Side-chain replacements in a minibinder for a NifU N-terminal domain protein

Our target is a NifU N-terminal domain-containing protein from Campylobacterota, part of the NIF system for iron-sulfur cluster assembly. The site we are looking at combines a helix near its N terminus with the surrounding loops.

Here is the target sequence, possibly a single domain of the protein: MEQTNIPIDPKYLELMLNPTNYGEMKEYDAKGFGKNAQTGEMVVIYLKIDPISTIIKEIKWQTNGCGTTLVSGALFSEEYKGKTLQSGVEFTQDVFEKIKDNPPEDAACGEVVARAFMAAVQDYEARKRGENKEYIEYVTLSCPVPQGGEIEQSVSKKA

And here is the starting design, an 86-residue minibinder: GSMEERIERVVARRLRRLYGDEAEYLAELLDKMTNFQIYKLMLMELRKGQIYGFETFALILMARGVDLPKRFKKTKEELEKYVDSQ

Co-folded model of the target and the binder:
Amino acid sequence: MEQTNIPIDPKYLELMLNPTNYGEMKEYDAKGFGKNAQTGEMVVIYLKIDPISTIIKEIKWQTNGCGTTLVSGALFSEEYKGKTLQSGVEFTQDVFEKIKDNPPEDAACGEVVARAFMAAVQDYEARKRGENKEYIEYVTLSCPVPQGGEIEQSVSKKA
Amino acid sequence: GSMEERIERVVARRLRRLYGDEAEYLAELLDKMTNFQIYKLMLMELRKGQIYGFETFALILMARGVDLPKRFKKTKEELEKYVDSQ
Repeated sequence: MEQTNIPIDPKYLELMLNPTNYGEMKEYDAKGFGKNAQTGEMVVIYLKIDPISTIIKEIKWQTNGCGTTLVSGALFSEEYKGKTLQSGVEFTQDVFEKIKDNPPEDAACGEVVARAFMAAVQDYEARKRGENKEYIEYVTLSCPVPQGGEIEQSVSKKA
Repeated sequence: GSMEERIERVVARRLRRLYGDEAEYLAELLDKMTNFQIYKLMLMELRKGQIYGFETFALILMARGVDLPKRFKKTKEELEKYVDSQ
């Protein structure tokens, strides 16, 4: 049935191939890691933050994940570049609340980005106190690990 | 092989049905994707209940010679029969 075949938006594929704001940042005001201990999936987020307005002036991020995590990271970075740090905090807290009750199967993949952001917020606040340590937040949900890990072993073999 | 060529033709028809005039652009994007990226698209379509899309991405992986996880063995066999019937 044509009405039941809703194709993936081409923009989703474009972001998977060329995710917005992807990369490292050598000089940053905040850096944070989100990790899924079950899958090994990680996200790192780097921020430059205006010290007065608290606007996120620049954001960079990287992941060893793919698919949903790549798109989620790209979309998050697009949305919150130019917004206040607090608006990002409120968004990620809303994400955490939504995934507590009957989370969708892919929620853990989106959570890892939110965890990386919150870790970067912790890093930012710690740096204001003169501390300099690595901040890592862990995903609380299980991603479907056997699917990703199993196929990664199978498809990562280039013929 | 000739099975892979038949699968590619089926994929091309499915992409035209899904994307119309954008099908060649989508094919170009998909050609740039790793096997793992295609697999993630396949899983996303399955979770959404988009069976036509799920099968299309599975066919792309099959045309590349990718061994799908064991839980999709029946799916692979059914898709091979489908392709042979085309």

Every structure and binding outcome here is predicted by a model, not measured.

At the start, the binder's first helix lies against target P7 and P10, and its second covers target L13, E14 and L17. Its third reaches target I8, Y12, M16 and C66, and its fourth meets target N5 and I8. We build each mutant on the best design so far, the working design, and compare the two. Replacements are always in the binder.

We begin in the fourth helix, with Y to H at position 52 and F to Y at position 57. The pair is predicted to be neutral. Position 52 still rests against target N5, and position 57 against target I8, so similar rings seem able to do the same jobs. We keep the starting design.

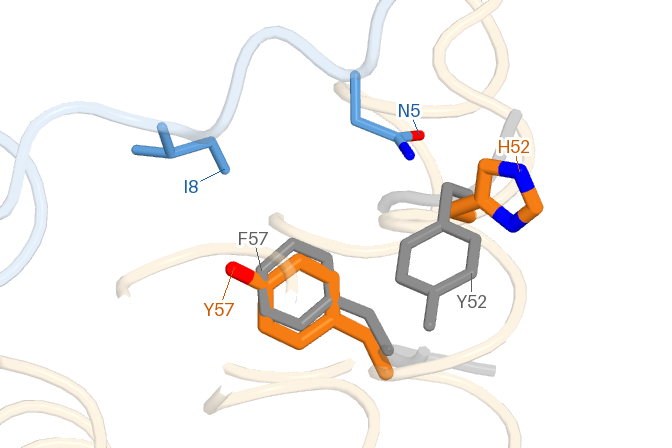
Y to H at position 52 and F to Y at position 57 near target N5 and I8, with old side chains gray, new ones orange and target residues blue. Each close-up shows one of several predicted models, with close polar atoms joined by dashes; the discussion ignores those that don't recur across predictions.

Next come L to F at position 29 and L to D at position 41. This mutant is expected to be a far weaker binder, and it cannot be placed reliably. Binder L29, in the second helix, normally touches target L13, E14 and L17, while L41, in the third, nestles among target I8, Y12, L13 and M16. Burying a charge there is a plausible cause, although either replacement could contribute.

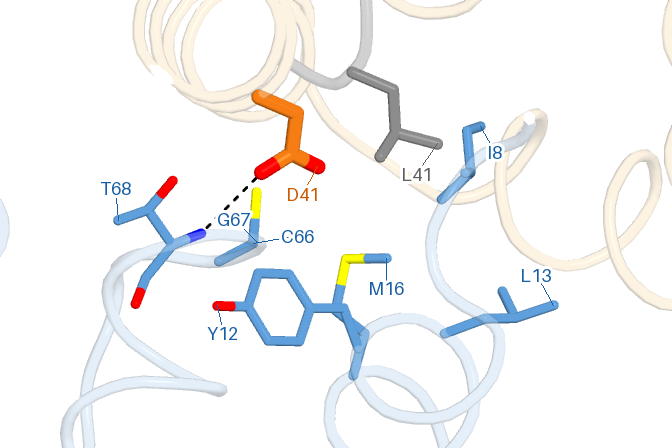
L to D at position 41, with target I8, Y12, L13 and M16.

Now take L to Y at position 29 with Y to T at position 39. Together they are predicted to be strongly deleterious, leaving the pose uncertain. Tyrosine may crowd the target helix where leucine fits, and threonine, in the third helix, may be too short to keep the old ring's contact with target I151.

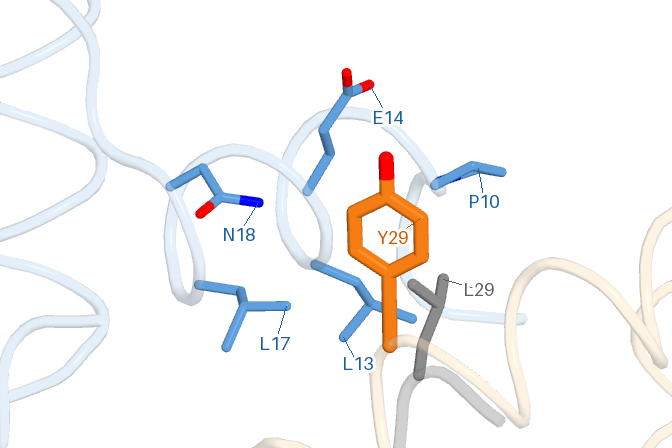
L to Y at position 29, with target L13, E14 and L17.

What about L to N at position 29, alone? We expect a much weaker binder, again with no dependable pose. Asparagine is close to leucine in size but polar, which suggests that the patch around target L13 and L17 needs a hydrophobic partner.

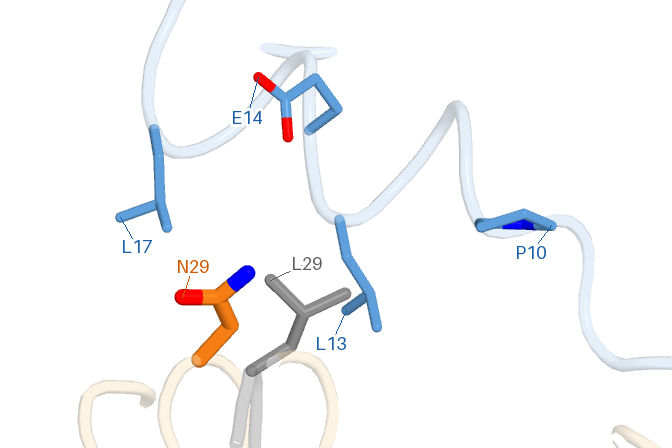
L to N at position 29, with target P10, L13, E14 and L17.

In the loop after the fourth helix, we have L to W at position 68 and R to N at position 71. The predicted effect is severely deleterious. Neither original residue touches the target consistently, and the mutant has no trustworthy pose, so the contacts don't explain this.

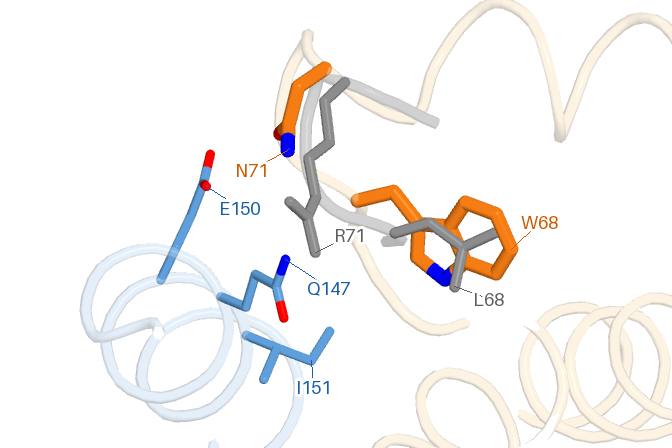
L to W at position 68 and R to N at position 71, laid onto the working design's pose near target Q147, E150 and I151.

The next mutant combines L to D at position 18 with L to K at position 30. It is expected to bind far more weakly, and its placement is unresolved. The original leucines, in the first and second helices, meet target P7 and L13 respectively. Charged groups probably suit those nonpolar partners poorly, but we can't divide the blame.

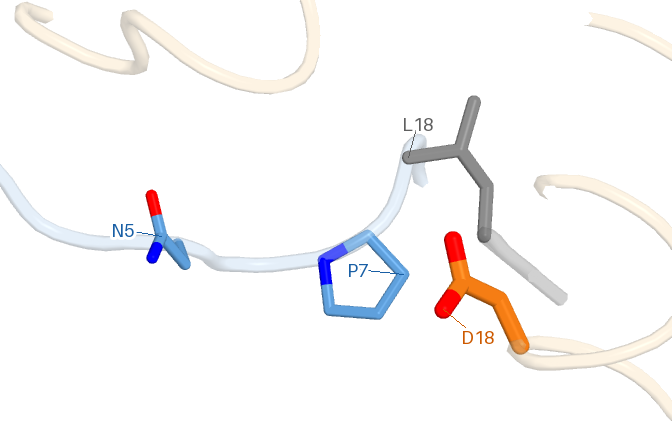
L to D at position 18, with target N5 and P7.

Pairing K to L at position 40 with Y to H at position 52 is predicted to be highly deleterious. No reliable pose emerges. In the working design, K40 reaches from the third helix to target C66, and Y52 meets target N5. Since the histidine is tolerated in our first mutant, suspicion falls on leucine, perhaps because this spot prefers a polar tip.

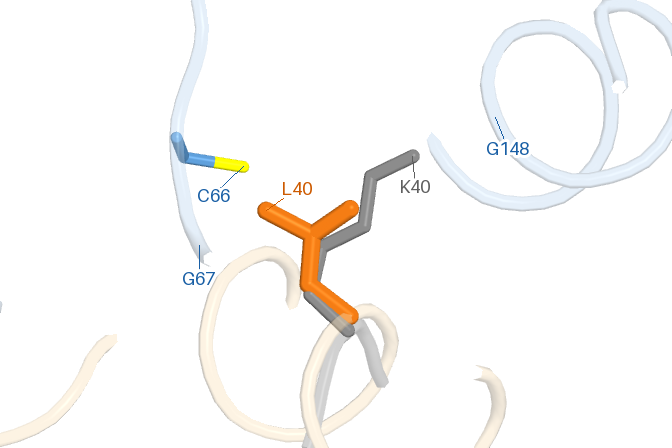
K to L at position 40, laid onto the working design's pose near target C66, G67 and G148.

With N to H at position 35 and D to L at position 67, predicted binding is about unchanged. These residues sit in the third helix and the loop after the fourth, and neither originally holds a lasting target contact. Both new side chains merely graze target I151, apparently too lightly to matter.

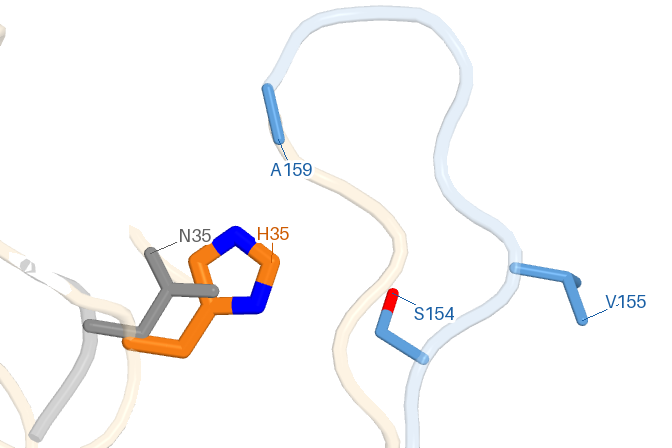
N to H at position 35, with target S154, V155 and A159.

Turn to the second helix, with E to V at position 22 and Y to K at position 25. A far weaker binder is expected, without a settled pose. Binder E22 only brushes target P10, whereas Y25 hydrogen-bonds to target E14. Losing that bond may hurt, though lysine could in principle pair with glutamate, and valine's poor fit to helices is another possibility.

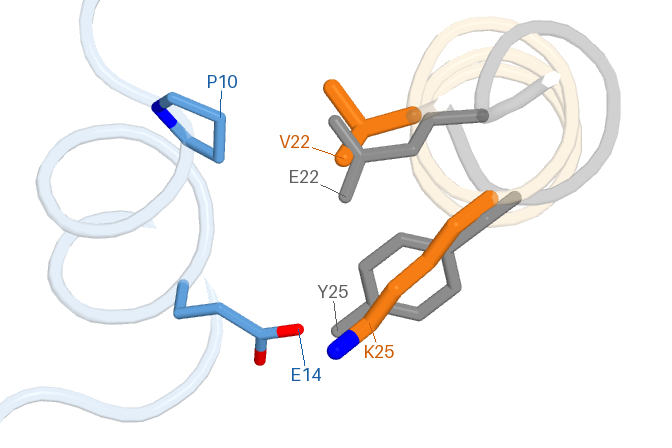
E to V at position 22 and Y to K at position 25, with target P10 and E14.

Back in the first helix, L to F at position 18 is predicted to be deleterious. Leucine sits against target P7, but phenylalanine only skims target N5, and the pose shifts. Both are hydrophobic, so shape seems to count too.

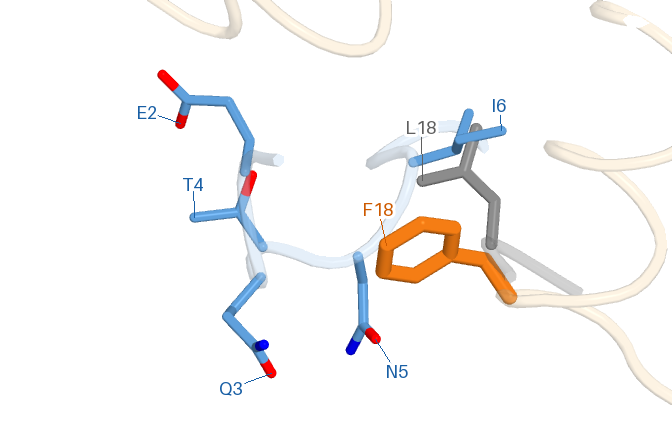
L to F at position 18, with the old binder laid onto the new pose near target E2 through I6.

Then we have Y to W at position 39 and R to S at position 71, a combination predicted to be neutral. Tryptophan keeps tyrosine's contact with target I151 and adds target V155, while position 71 has no regular partner before or after. Either large ring seems acceptable at position 39. Our working design is still the starting sequence.

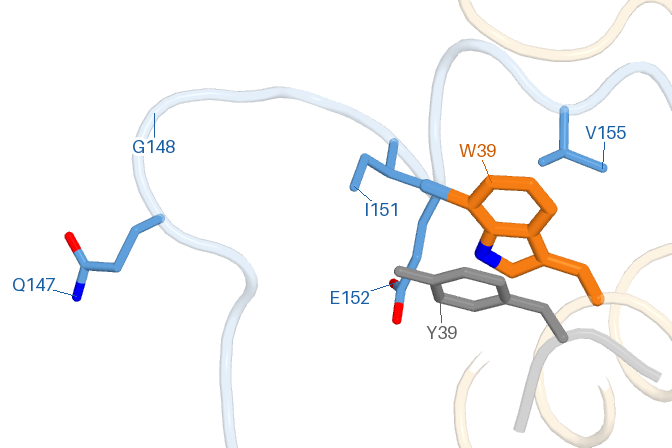
Y to W at position 39, with target I151 and V155.

Now consider D to R at position 67. This is predicted to be beneficial, and we carry it forward. The loop aspartate has no persistent target contact, while arginine lightly touches target I151 and the binder repositions. So faint a contact hardly explains the gain. Simply removing the negative charge may not either, given the neutral mutant with leucine here.

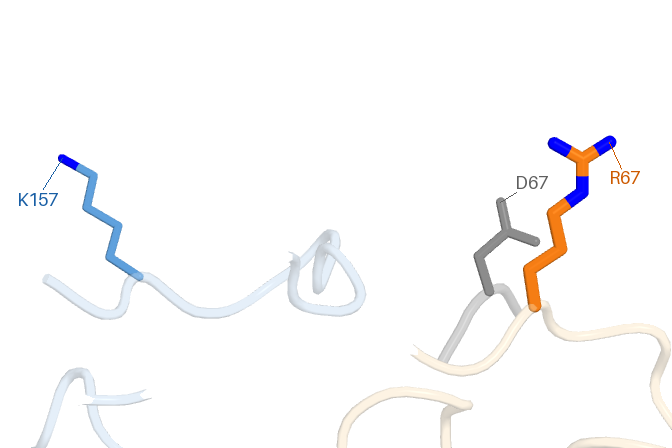
D to R at position 67, with target K157.

On that background come L to V at position 26 and G to N at position 53. We expect a stronger binder, and both replacements join the working design. In the second helix, valine rests on target P10 as leucine does. In the fourth, where glycine scarcely reaches target T4, asparagine hydrogen-bonds to the backbone of target I6. Binder Y19 also gains packing against target I8. The new bond may help secure the target's N-terminal loop, though neither replacement is tested alone.

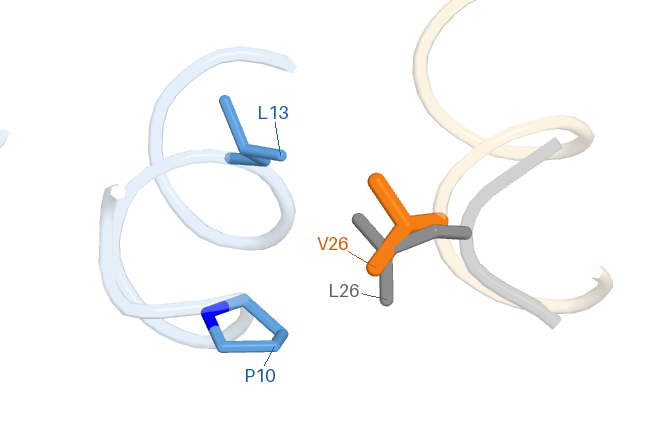
L to V at position 26, with target P10 and L13.

In the third helix, K to E at position 40 with E to D at position 45 is predicted to be beneficial, so we keep both. At position 40, lysine by now touches target C66 and P146. Glutamate retains those contacts and adds a hydrogen bond to the backbone of target G67, plausibly because a carboxylate can accept a bond from a backbone NH. Position 45 stays against target I8. Nearby, binder F36 and Y39 now meet target P146, and Y39 hydrogen-bonds to target E150. The credit belongs to the pair.

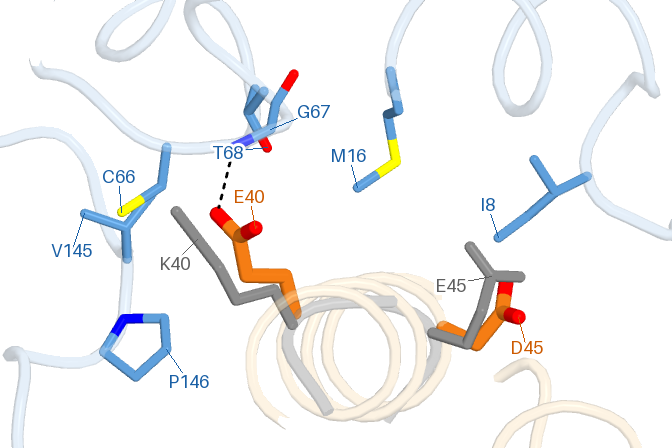
K to E at position 40 and E to D at position 45, with target I8, C66, G67 and P146.

What happens with E to D at position 24 and A to M at position 58? The prediction is neutral, and the working design stays as it is. These positions, in the second and fourth helices, make no sustained target contact in either version, which probably accounts for the indifference.

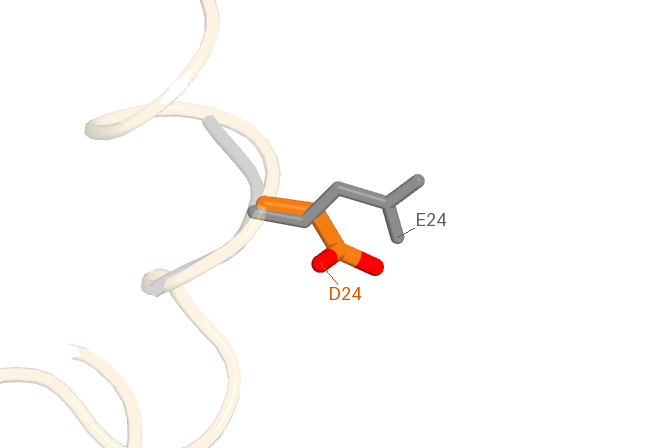
E to D at position 24, with no target residue close enough to draw.

Take Q to I at position 37 with V to I at position 66. This mutant is expected to be a much weaker binder, with no clear placement. Binder Q37, in the third helix, normally lies against target M16, and V66, in a loop, against target I151. Branched isoleucine might disturb the helix or crowd the loop contact, but we can't tell which.

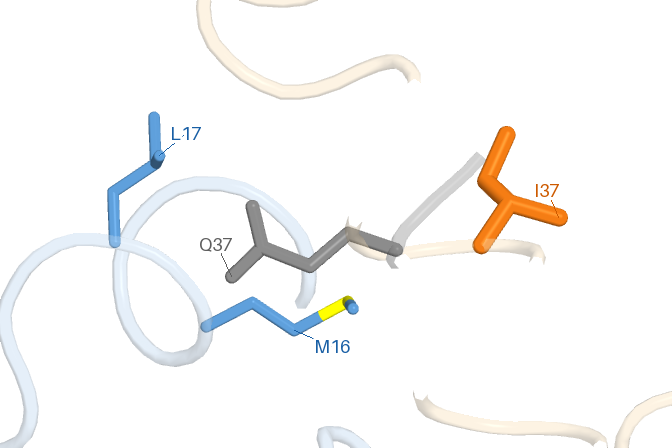
Q to I at position 37, laid onto the working design's pose near target M16 and L17.

Returning to the second helix, Y to R at position 25 is predicted to be neutral. Tyrosine both leans on target E14 and hydrogen-bonds to it, while arginine forms a salt bridge with it. That looks like an even trade, and we keep tyrosine.

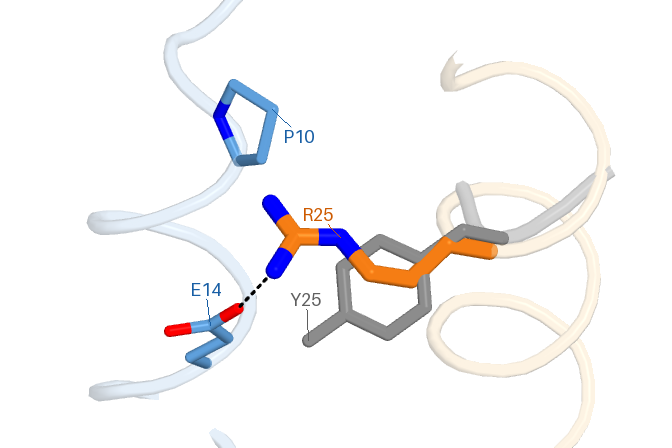
Y to R at position 25, with target P10 and E14.

The best design overall therefore carries V26, E40, D45, N53 and R67. It is expected to be a far stronger binder than the start, and its interface is predicted with confidence.

Here is its sequence: GSMEERIERVVARRLRRLYGDEAEYVAELLDKMTNFQIYELMLMDLRKGQIYNFETFALILMARGVRLPKRFKKTKEELEKYVDSQ

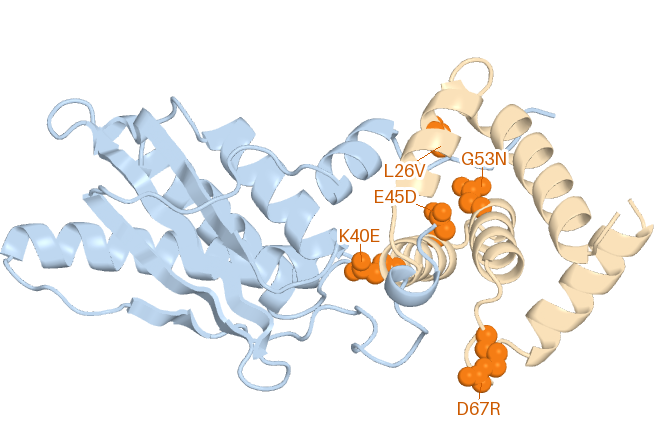
The whole final complex, with the target pale blue, the binder pale orange and side chains that differ from the start as orange spheres.

So what does this target want? The predictions favor a hydrophobic center, with binder leucines at positions 18, 29, 30 and 41 covering target P7, I8, Y12, L13, M16 and L17. Around it, they favor hydrogen bonds to the target backbone, from binder Y19 to target I8, from binder Q50 and N53 to target I6, and from binder E40 to target G67. Tyrosine or arginine at position 25 suits target E14, and a large aromatic at position 39 suits target I151. Arginine is preferred at position 67, for unclear reasons.

The predictions argue most directly against asparagine at position 29 and phenylalanine at position 18. Paired replacements also warn, less specifically, against charges in the leucine cluster, rings at position 29, leucine at position 40 and isoleucines at positions 37 and 66. Even positions with little target contact, such as 68, may not be free to change.